# Antibody variants against the response regulator PleD

The target was the response regulator PleD from Planctomycetia, possibly a single domain of it: MSDSTLPEGTHRILIADDNVANRELLEAYLAEIDCEIETSVDGQDTLDKIASFEPDVVLLDVMMPKLSGFEVCKQIKDNPDTSHVMVFVDVSNAFAMP

The starting binder was an antibody Fv, numbered here sequentially along each chain: VH: EVQLVESGAEVKKPGSSVKVSCKASGGSFSLHLYSWVRQAPGQGLEWMGGIFPLINQPNYAQKFQGRVTITADRSTSTVYMELSGLRSEDTAVYYCARNGLTRGLPGITLWGRGTLVTVSS VL: QSVLTQPPSASGTPGQRVTISCSGSSSNIGSRHVYWYQQLPGTAPKLLIYRNNKRPSGVPDRFSGSKSGTSASLAISGLRSEDEADYYCATHLDNPIAIVFGGGTKLTVL

The site combined a hydrophobic patch on the target's strands (Val57, Met86, Phe88) and helices (Leu30, Val91, Phe95) with loops carrying Leu6, Glu8, His11 and Asp56. The heavy-chain CDRs made most of the starting contacts. Every structure and binding outcome described here was computed, not measured.

1. The first variant changed heavy-chain Ser30 to His, Ile55 to Val, Leu101 to Ile and Thr102 to Lys. Ser30 had hydrogen-bonded to target Tyr29, Ile55 and Leu101 had lain on the hydrophobic patch, and Thr102 had only grazed the loops. Predicted affinity rose, and this became the parent sequence, the basis for further changes. Lys102 formed a salt bridge with target Asp56, hydrogen-bonded to the Thr10 backbone and lay against Glu8 and His11. That anchoring plausibly helped, although no change was isolated.

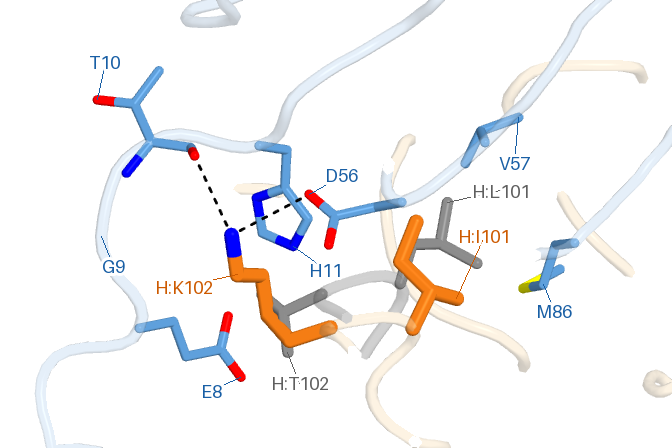
Heavy-chain Thr102 to Lys and Leu101 to Ile near target Glu8, His11, Asp56 and Met86, with old side chains gray, new ones orange and target residues blue. Each close-up shows one of several predicted models, with close polar atoms joined by dashes; the text goes by what most predictions agree on, which may be fewer bonds.

2. Light-chain Ser31 to Arg and Ile99 to Ser replaced residues with no lasting target contact. Predicted affinity held level, and the parent sequence stayed. Arg31 merely brushed target Lys77, while Ser99 remained unengaged.

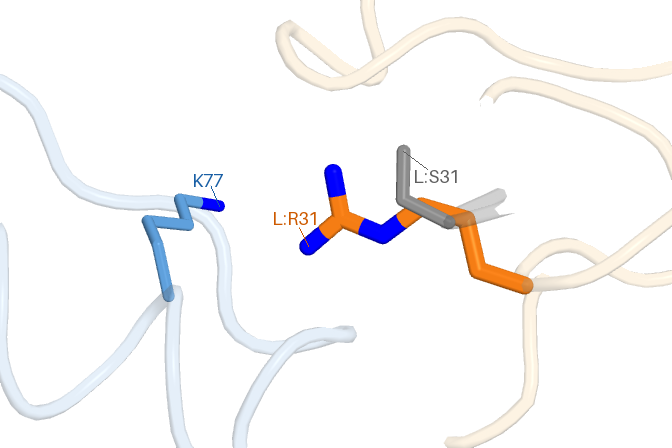
Light-chain Ser31 to Arg near target Lys77.

3. Heavy-chain Lys102 to Thr and Arg103 to Pro altered two partners of target Asp56, one bonded through its side chain and one through its backbone. The variant was expected to be a weaker binder. Thr102 hydrogen-bonded to target Asp56 but could not supply a salt bridge, and proline has no backbone NH to donate. Either loss could have mattered.

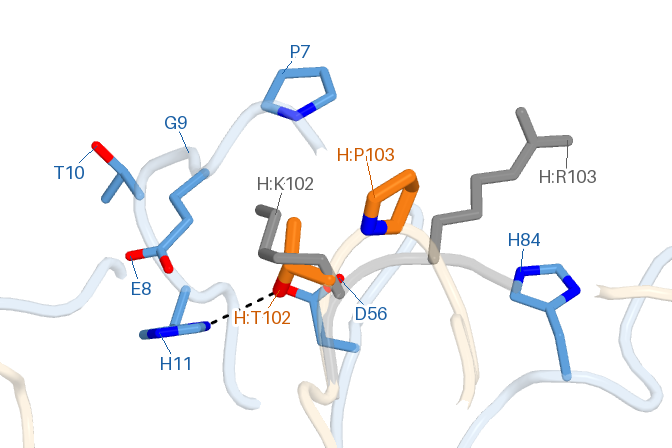
Heavy-chain Lys102 to Thr and Arg103 to Pro near target Pro7, Asp56 and His84.

4. Light-chain Ser31 to Arg was paired with Ile97 to Phe, where the isoleucine had touched target Phe88. Predicted binding was essentially unchanged, and neither change was kept. The binder shifted, and Phe97 met target Met86, apparently trading one hydrophobic contact for another.

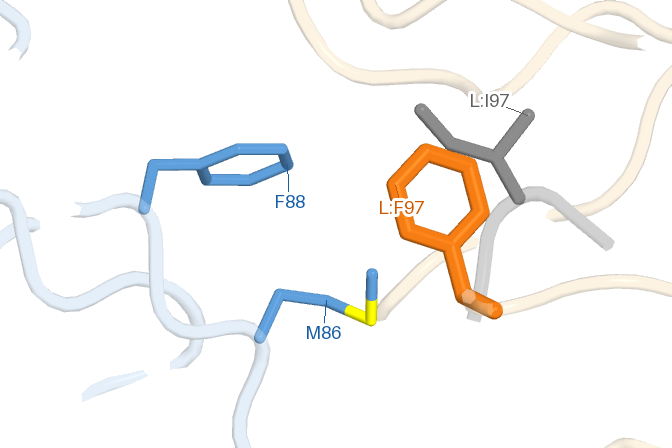
Light-chain Ile97 to Phe near target Met86 and Phe88.

5. Next came heavy-chain His32 to Lys and Thr109 to Lys. His32 had hydrogen-bonded to target Glu8, while Thr109 had no consistent partner. Predicted affinity hardly moved, so the parent sequence stood. Lys32 made a salt bridge with target Glu8, perhaps worth little more than the bond it replaced.

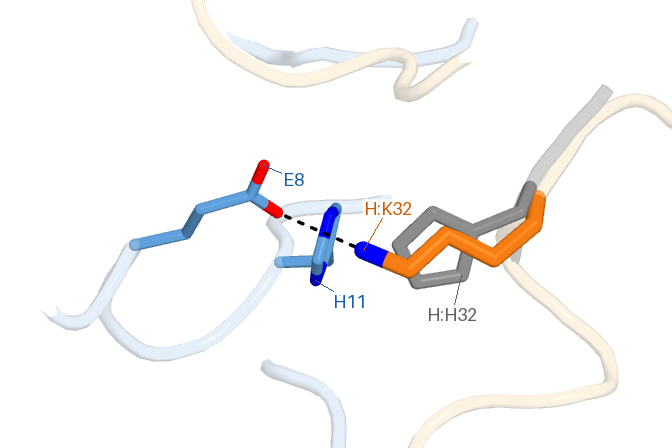
Heavy-chain His32 to Lys near target Glu8 and His11.

6. Heavy-chain Leu31 to Tyr, Asn56 to Glu and Ile101 to Val accompanied light-chain Pro56 to Met. Leu31 had rested on target His11 and Ile33, and Ile101 on target His11 and Met86; the others were unengaged. Predicted affinity fell sharply. The binder could not be placed reliably, so contacts offered no explanation.

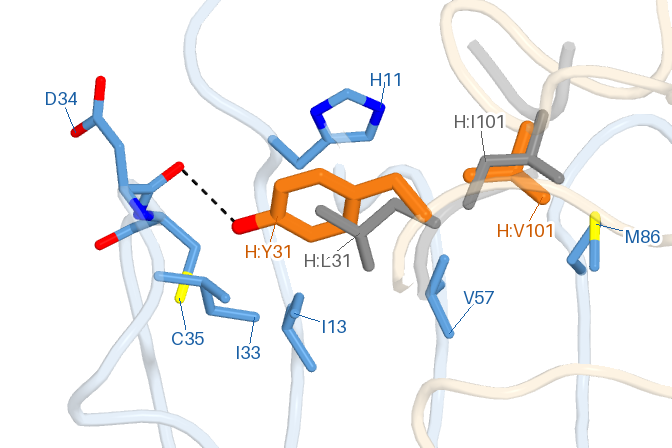
Heavy-chain Leu31 to Tyr and Ile101 to Val near target His11, Ile33 and Met86.

7. Heavy-chain Leu33 to Val, Lys102 to Glu and Gly104 to Asp came with light-chain Asp94 to Asn. Leu33 had touched target Met86 and Lys102 had paired with target Asp56, while the others made glancing contacts. The set was predicted to destabilize the complex. Val33 kept its partner, but Glu102 retained only target His11. Placing a negative charge near target Glu8 and Asp56 was a likely cost.

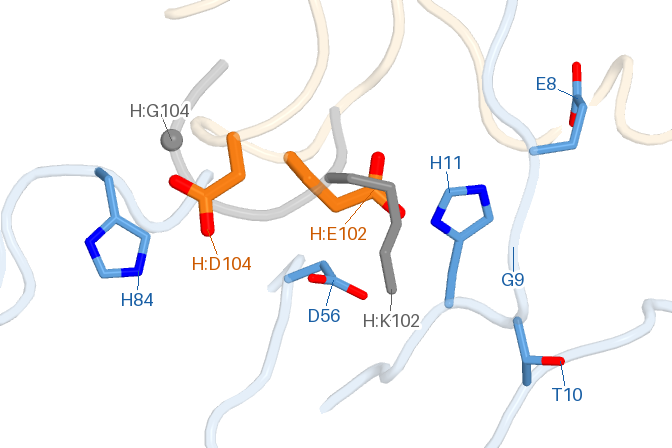
Heavy-chain Lys102 to Glu and Gly104 to Asp near target Glu8, His11, Asp56 and His84.

8. Light-chain His92 to Gln joined Ile97 to Phe. Only Ile97 had a steady partner, target Phe88. The pair was predicted to boost binding and entered the parent sequence. Gln92 made no lasting contact and Phe97 only skimmed target Met86, but heavy-chain Gln57 gained a hydrogen bond to the target Val89 backbone. Since Phe97 had brought no gain in variant 4, Gln92 may have helped indirectly, alone or with it.

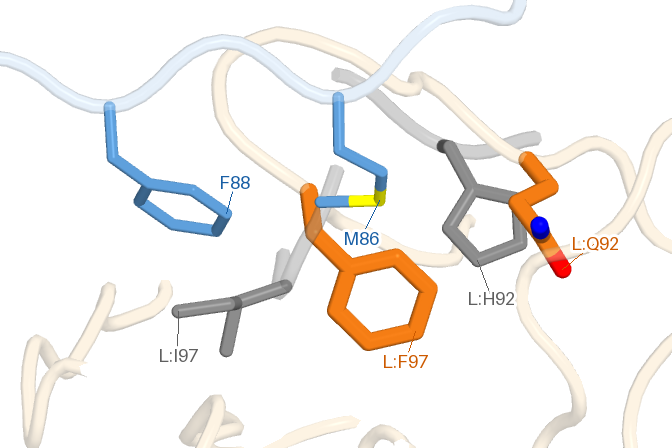
Light-chain Ile97 to Phe and His92 to Gln with target Met86 and Phe88.

9. Heavy-chain His32 to Asn, Leu105 to Val and Leu110 to His were combined with light-chain Asn95 to Met. His32 and Leu105 had contacted target Glu8, Leu110 had grazed the target's N-terminus, and Asn95 had hydrogen-bonded to the target backbone at Val85 and Val87. A much weaker binder was predicted. Met95 touched target Cys73 but lacked the amide needed for those bonds, and Asn32 lost target Glu8. The missing hydrogen bonds probably contributed.

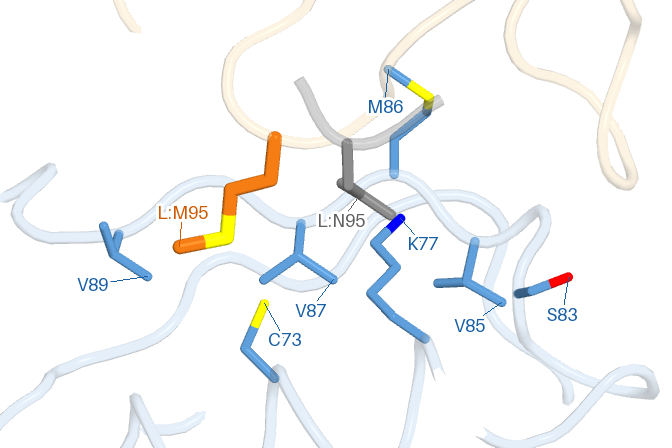
Light-chain Asn95 to Met near target Cys73, Lys77, Val85 and Val87.

10. Heavy-chain Gly104 to Ser and Pro106 to Asn came with light-chain Ser31 to Arg and Ile99 to Ser. None of the old residues had steadily touched the target. Predicted affinity rose, and all four changes were carried forward. The new residues were equally unengaged, but heavy-chain Leu105 reached target Leu6 and light-chain Phe97 reached target Phe88. The light-chain pair had been neutral earlier, so a reshaped CDR-H3 is one possible explanation.

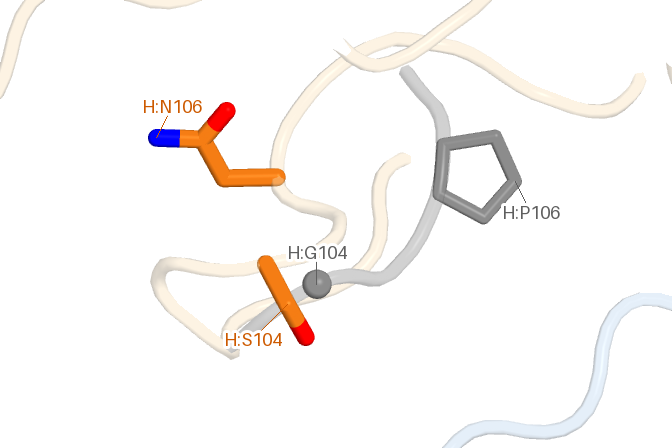
Heavy-chain Pro106 to Asn and Gly104 to Ser, with the old binder overlaid on the new pose.

11. Heavy-chain Phe52 to Arg and light-chain Phe97 to Met replaced two rings lying against target Phe88, with Phe52 also touching target Val57. The changes were predicted to diminish binding greatly. No dependable arrangement emerged, though burying a charge in this hydrophobic patch would likely be costly.

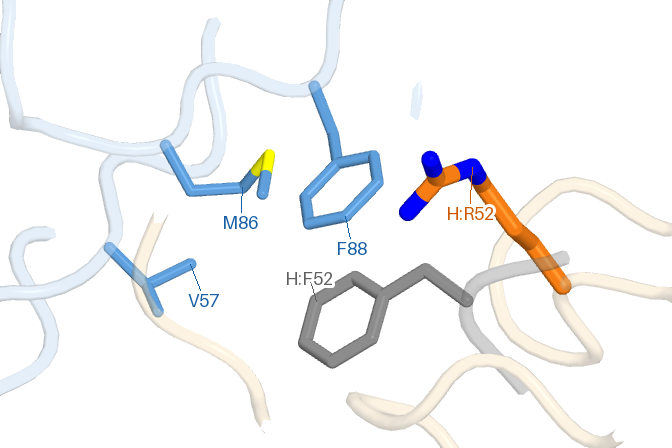
Heavy-chain Phe52 to Arg near target Val57, Met86 and Phe88.

12. Heavy-chain Phe52 to Ile and light-chain Asn95 to Leu changed the ring on target Val57 and Phe88 and the amide bonded to the target backbone at Ser83, Val85 and Val87. Predicted affinity fell steeply, and the binder's position was uncertain. Leucine resembles asparagine in size but has no hydrogen-bonding side chain, a plausible cause alongside the lost ring.

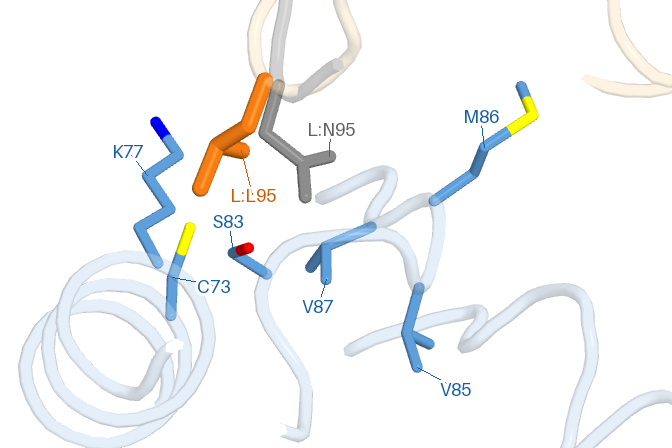
Light-chain Asn95 to Leu, overlaid on the parent pose, near target Ser83, Val85 and Val87.

13. Heavy-chain Phe52 to Met and light-chain Phe97 to Leu again replaced the rings on target Phe88. This variant was expected to be a weaker binder. Met52 kept both partners and added target Met86, but Leu97 disengaged and light-chain Asn95 lost its bond to target Ser83. Hydrophobic character alone seemed insufficient to replace both rings.

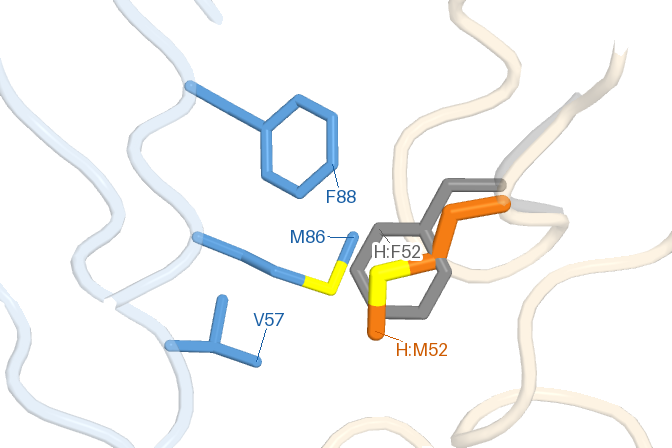
Heavy-chain Phe52 to Met near target Val57, Met86 and Phe88.

14. Heavy-chain Leu54 to Arg and Arg103 to Tyr altered residues that had touched target Leu30 and His84, respectively. Together they were predicted to destabilize the complex severely. No trustworthy placement was found. Arginine may have suited the nonpolar surroundings of target Leu30 poorly, but its effect could not be separated from the tyrosine's.

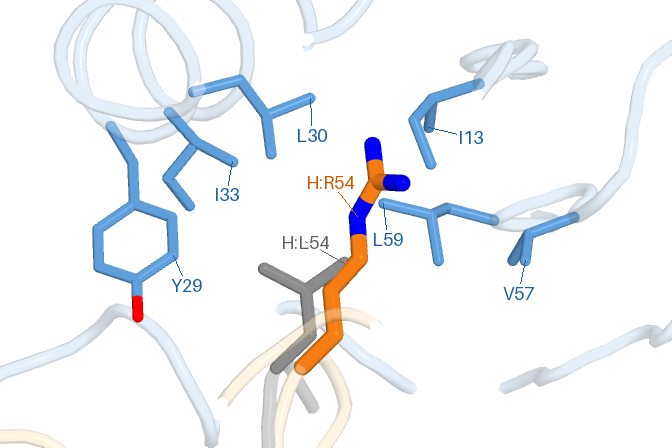
Heavy-chain Leu54 to Arg, overlaid on the parent pose, near target Ile13, Leu30 and Leu59.

15. Heavy-chain His32 to Gly, Val55 to Leu and Asn56 to Gly accompanied light-chain Phe97 to Thr. His32 had bonded to target Glu8, Val55 and Phe97 had sat on the hydrophobic patch, and Asn56 had brushed target Ala94. Predicted affinity fell a long way. Leu55 additionally reached target Leu59, but the binder shifted and lost hydrogen bonds to target Glu8 and Val89. The glycines may also have loosened their loops.

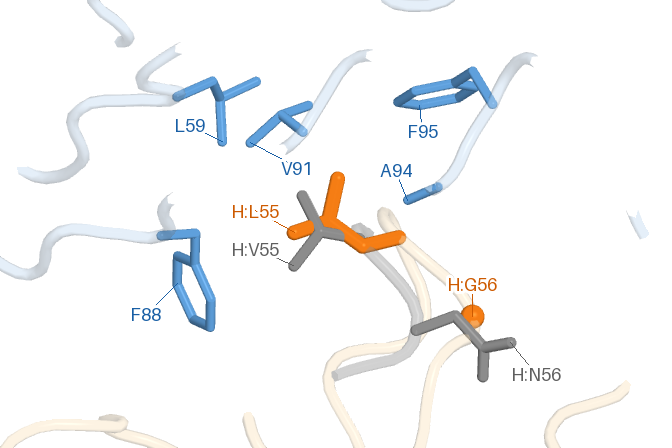
Heavy-chain Val55 to Leu and Asn56 to Gly near target Leu59, Phe88, Ala94 and Phe95.

16. This variant carried heavy-chain Leu31 to Val, Val55 to Ser, Asn56 to Asp and Lys102 to Arg. Leu31 and Lys102 had flanked target His11, Val55 had touched target Phe88, Val91 and Phe95, and Asn56 had grazed target Ala94. It was expected to be a far weaker binder. Val31 kept its partners and Arg102 preserved the salt bridge, whereas Ser55 lost target Val91 and Phe95. Putting serine and aspartate beside that hydrophobic helix was a likely cause.

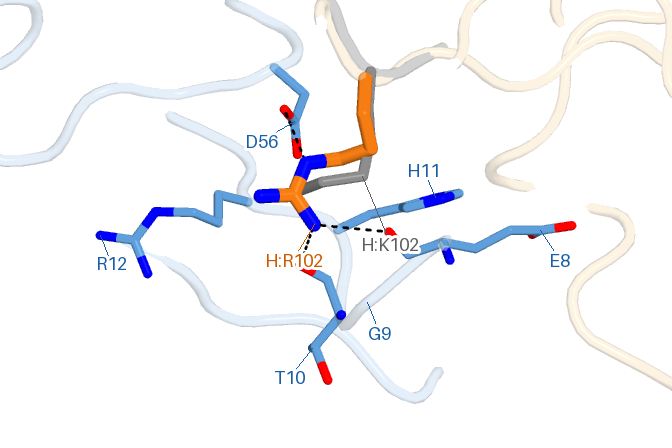
Heavy-chain Lys102 to Arg near target Glu8, Thr10, His11 and Asp56.

17. Heavy-chain Asn56 to Leu and Leu110 to Tyr replaced one residue that had skimmed target Ala94 and one without a steady partner. The pair was predicted to stabilize the complex and was kept. Leu56 settled against target Ala94, Tyr110 brushed target Ser4 and Leu6, and light-chain Pro56 gained contact with target Leu6. Broader nonpolar contact probably helped, through either change or both.

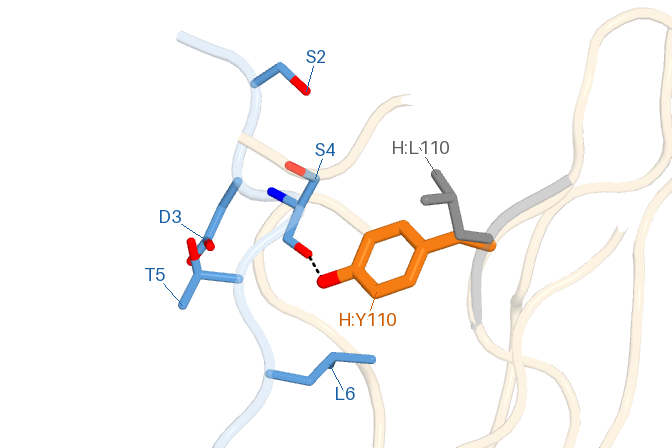
Heavy-chain Leu110 to Tyr near target Ser4 and Leu6.

Variant 17, which also carried the changes from variants 1, 8 and 10, was the best overall. Its interface was modelled with confidence, and it was expected to be a far stronger binder than the starting antibody.

Its sequence was: VH: EVQLVESGAEVKKPGSSVKVSCKASGGSFHLHLYSWVRQAPGQGLEWMGGIFPLVLQPNYAQKFQGRVTITADRSTSTVYMELSGLRSEDTAVYYCARNGIKRSLNGITYWGRGTLVTVSS VL: QSVLTQPPSASGTPGQRVTISCSGSSSNIGRRHVYWYQQLPGTAPKLLIYRNNKRPSGVPDRFSGSKSGTSASLAISGLRSEDEADYYCATQLDNPFASVFGGGTKLTVL

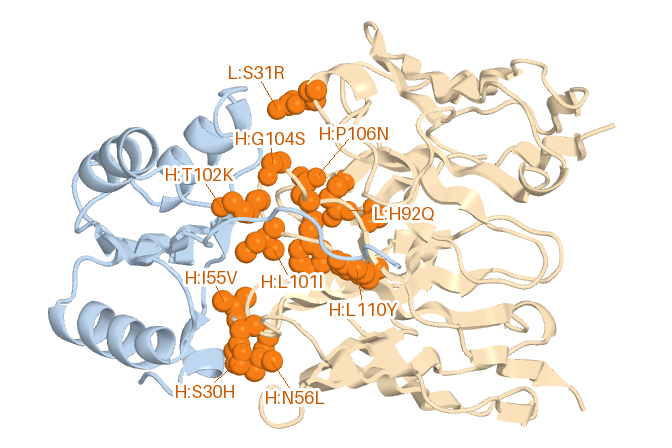
The final complex, with the target pale blue, the binder pale orange and side chains that differ from the start as orange spheres.

For this target, the predictions favored a hydrophobic center. Aromatic heavy-chain Phe52 and light-chain Phe97 met target Phe88, while aliphatic heavy-chain Leu54, Val55 and Leu56 covered the neighboring helices. Heavy-chain Leu31 and Ile101 lay against target His11, and both chains gathered around target Leu6.

Around that center, the predictions favored specific polar partners: a positive side chain at heavy-chain 102 for target Asp56, a hydrogen-bond donor at heavy-chain 32 able to reach target Glu8, and amides at light-chain 95 and heavy-chain 57 for the target backbone. They disfavored variants that put charged or small polar residues on the hydrophobic patch, replaced both rings, removed the positive charge at heavy-chain 102 or made light-chain 95 nonpolar. Because the changes came in groups, each preference remains an inference.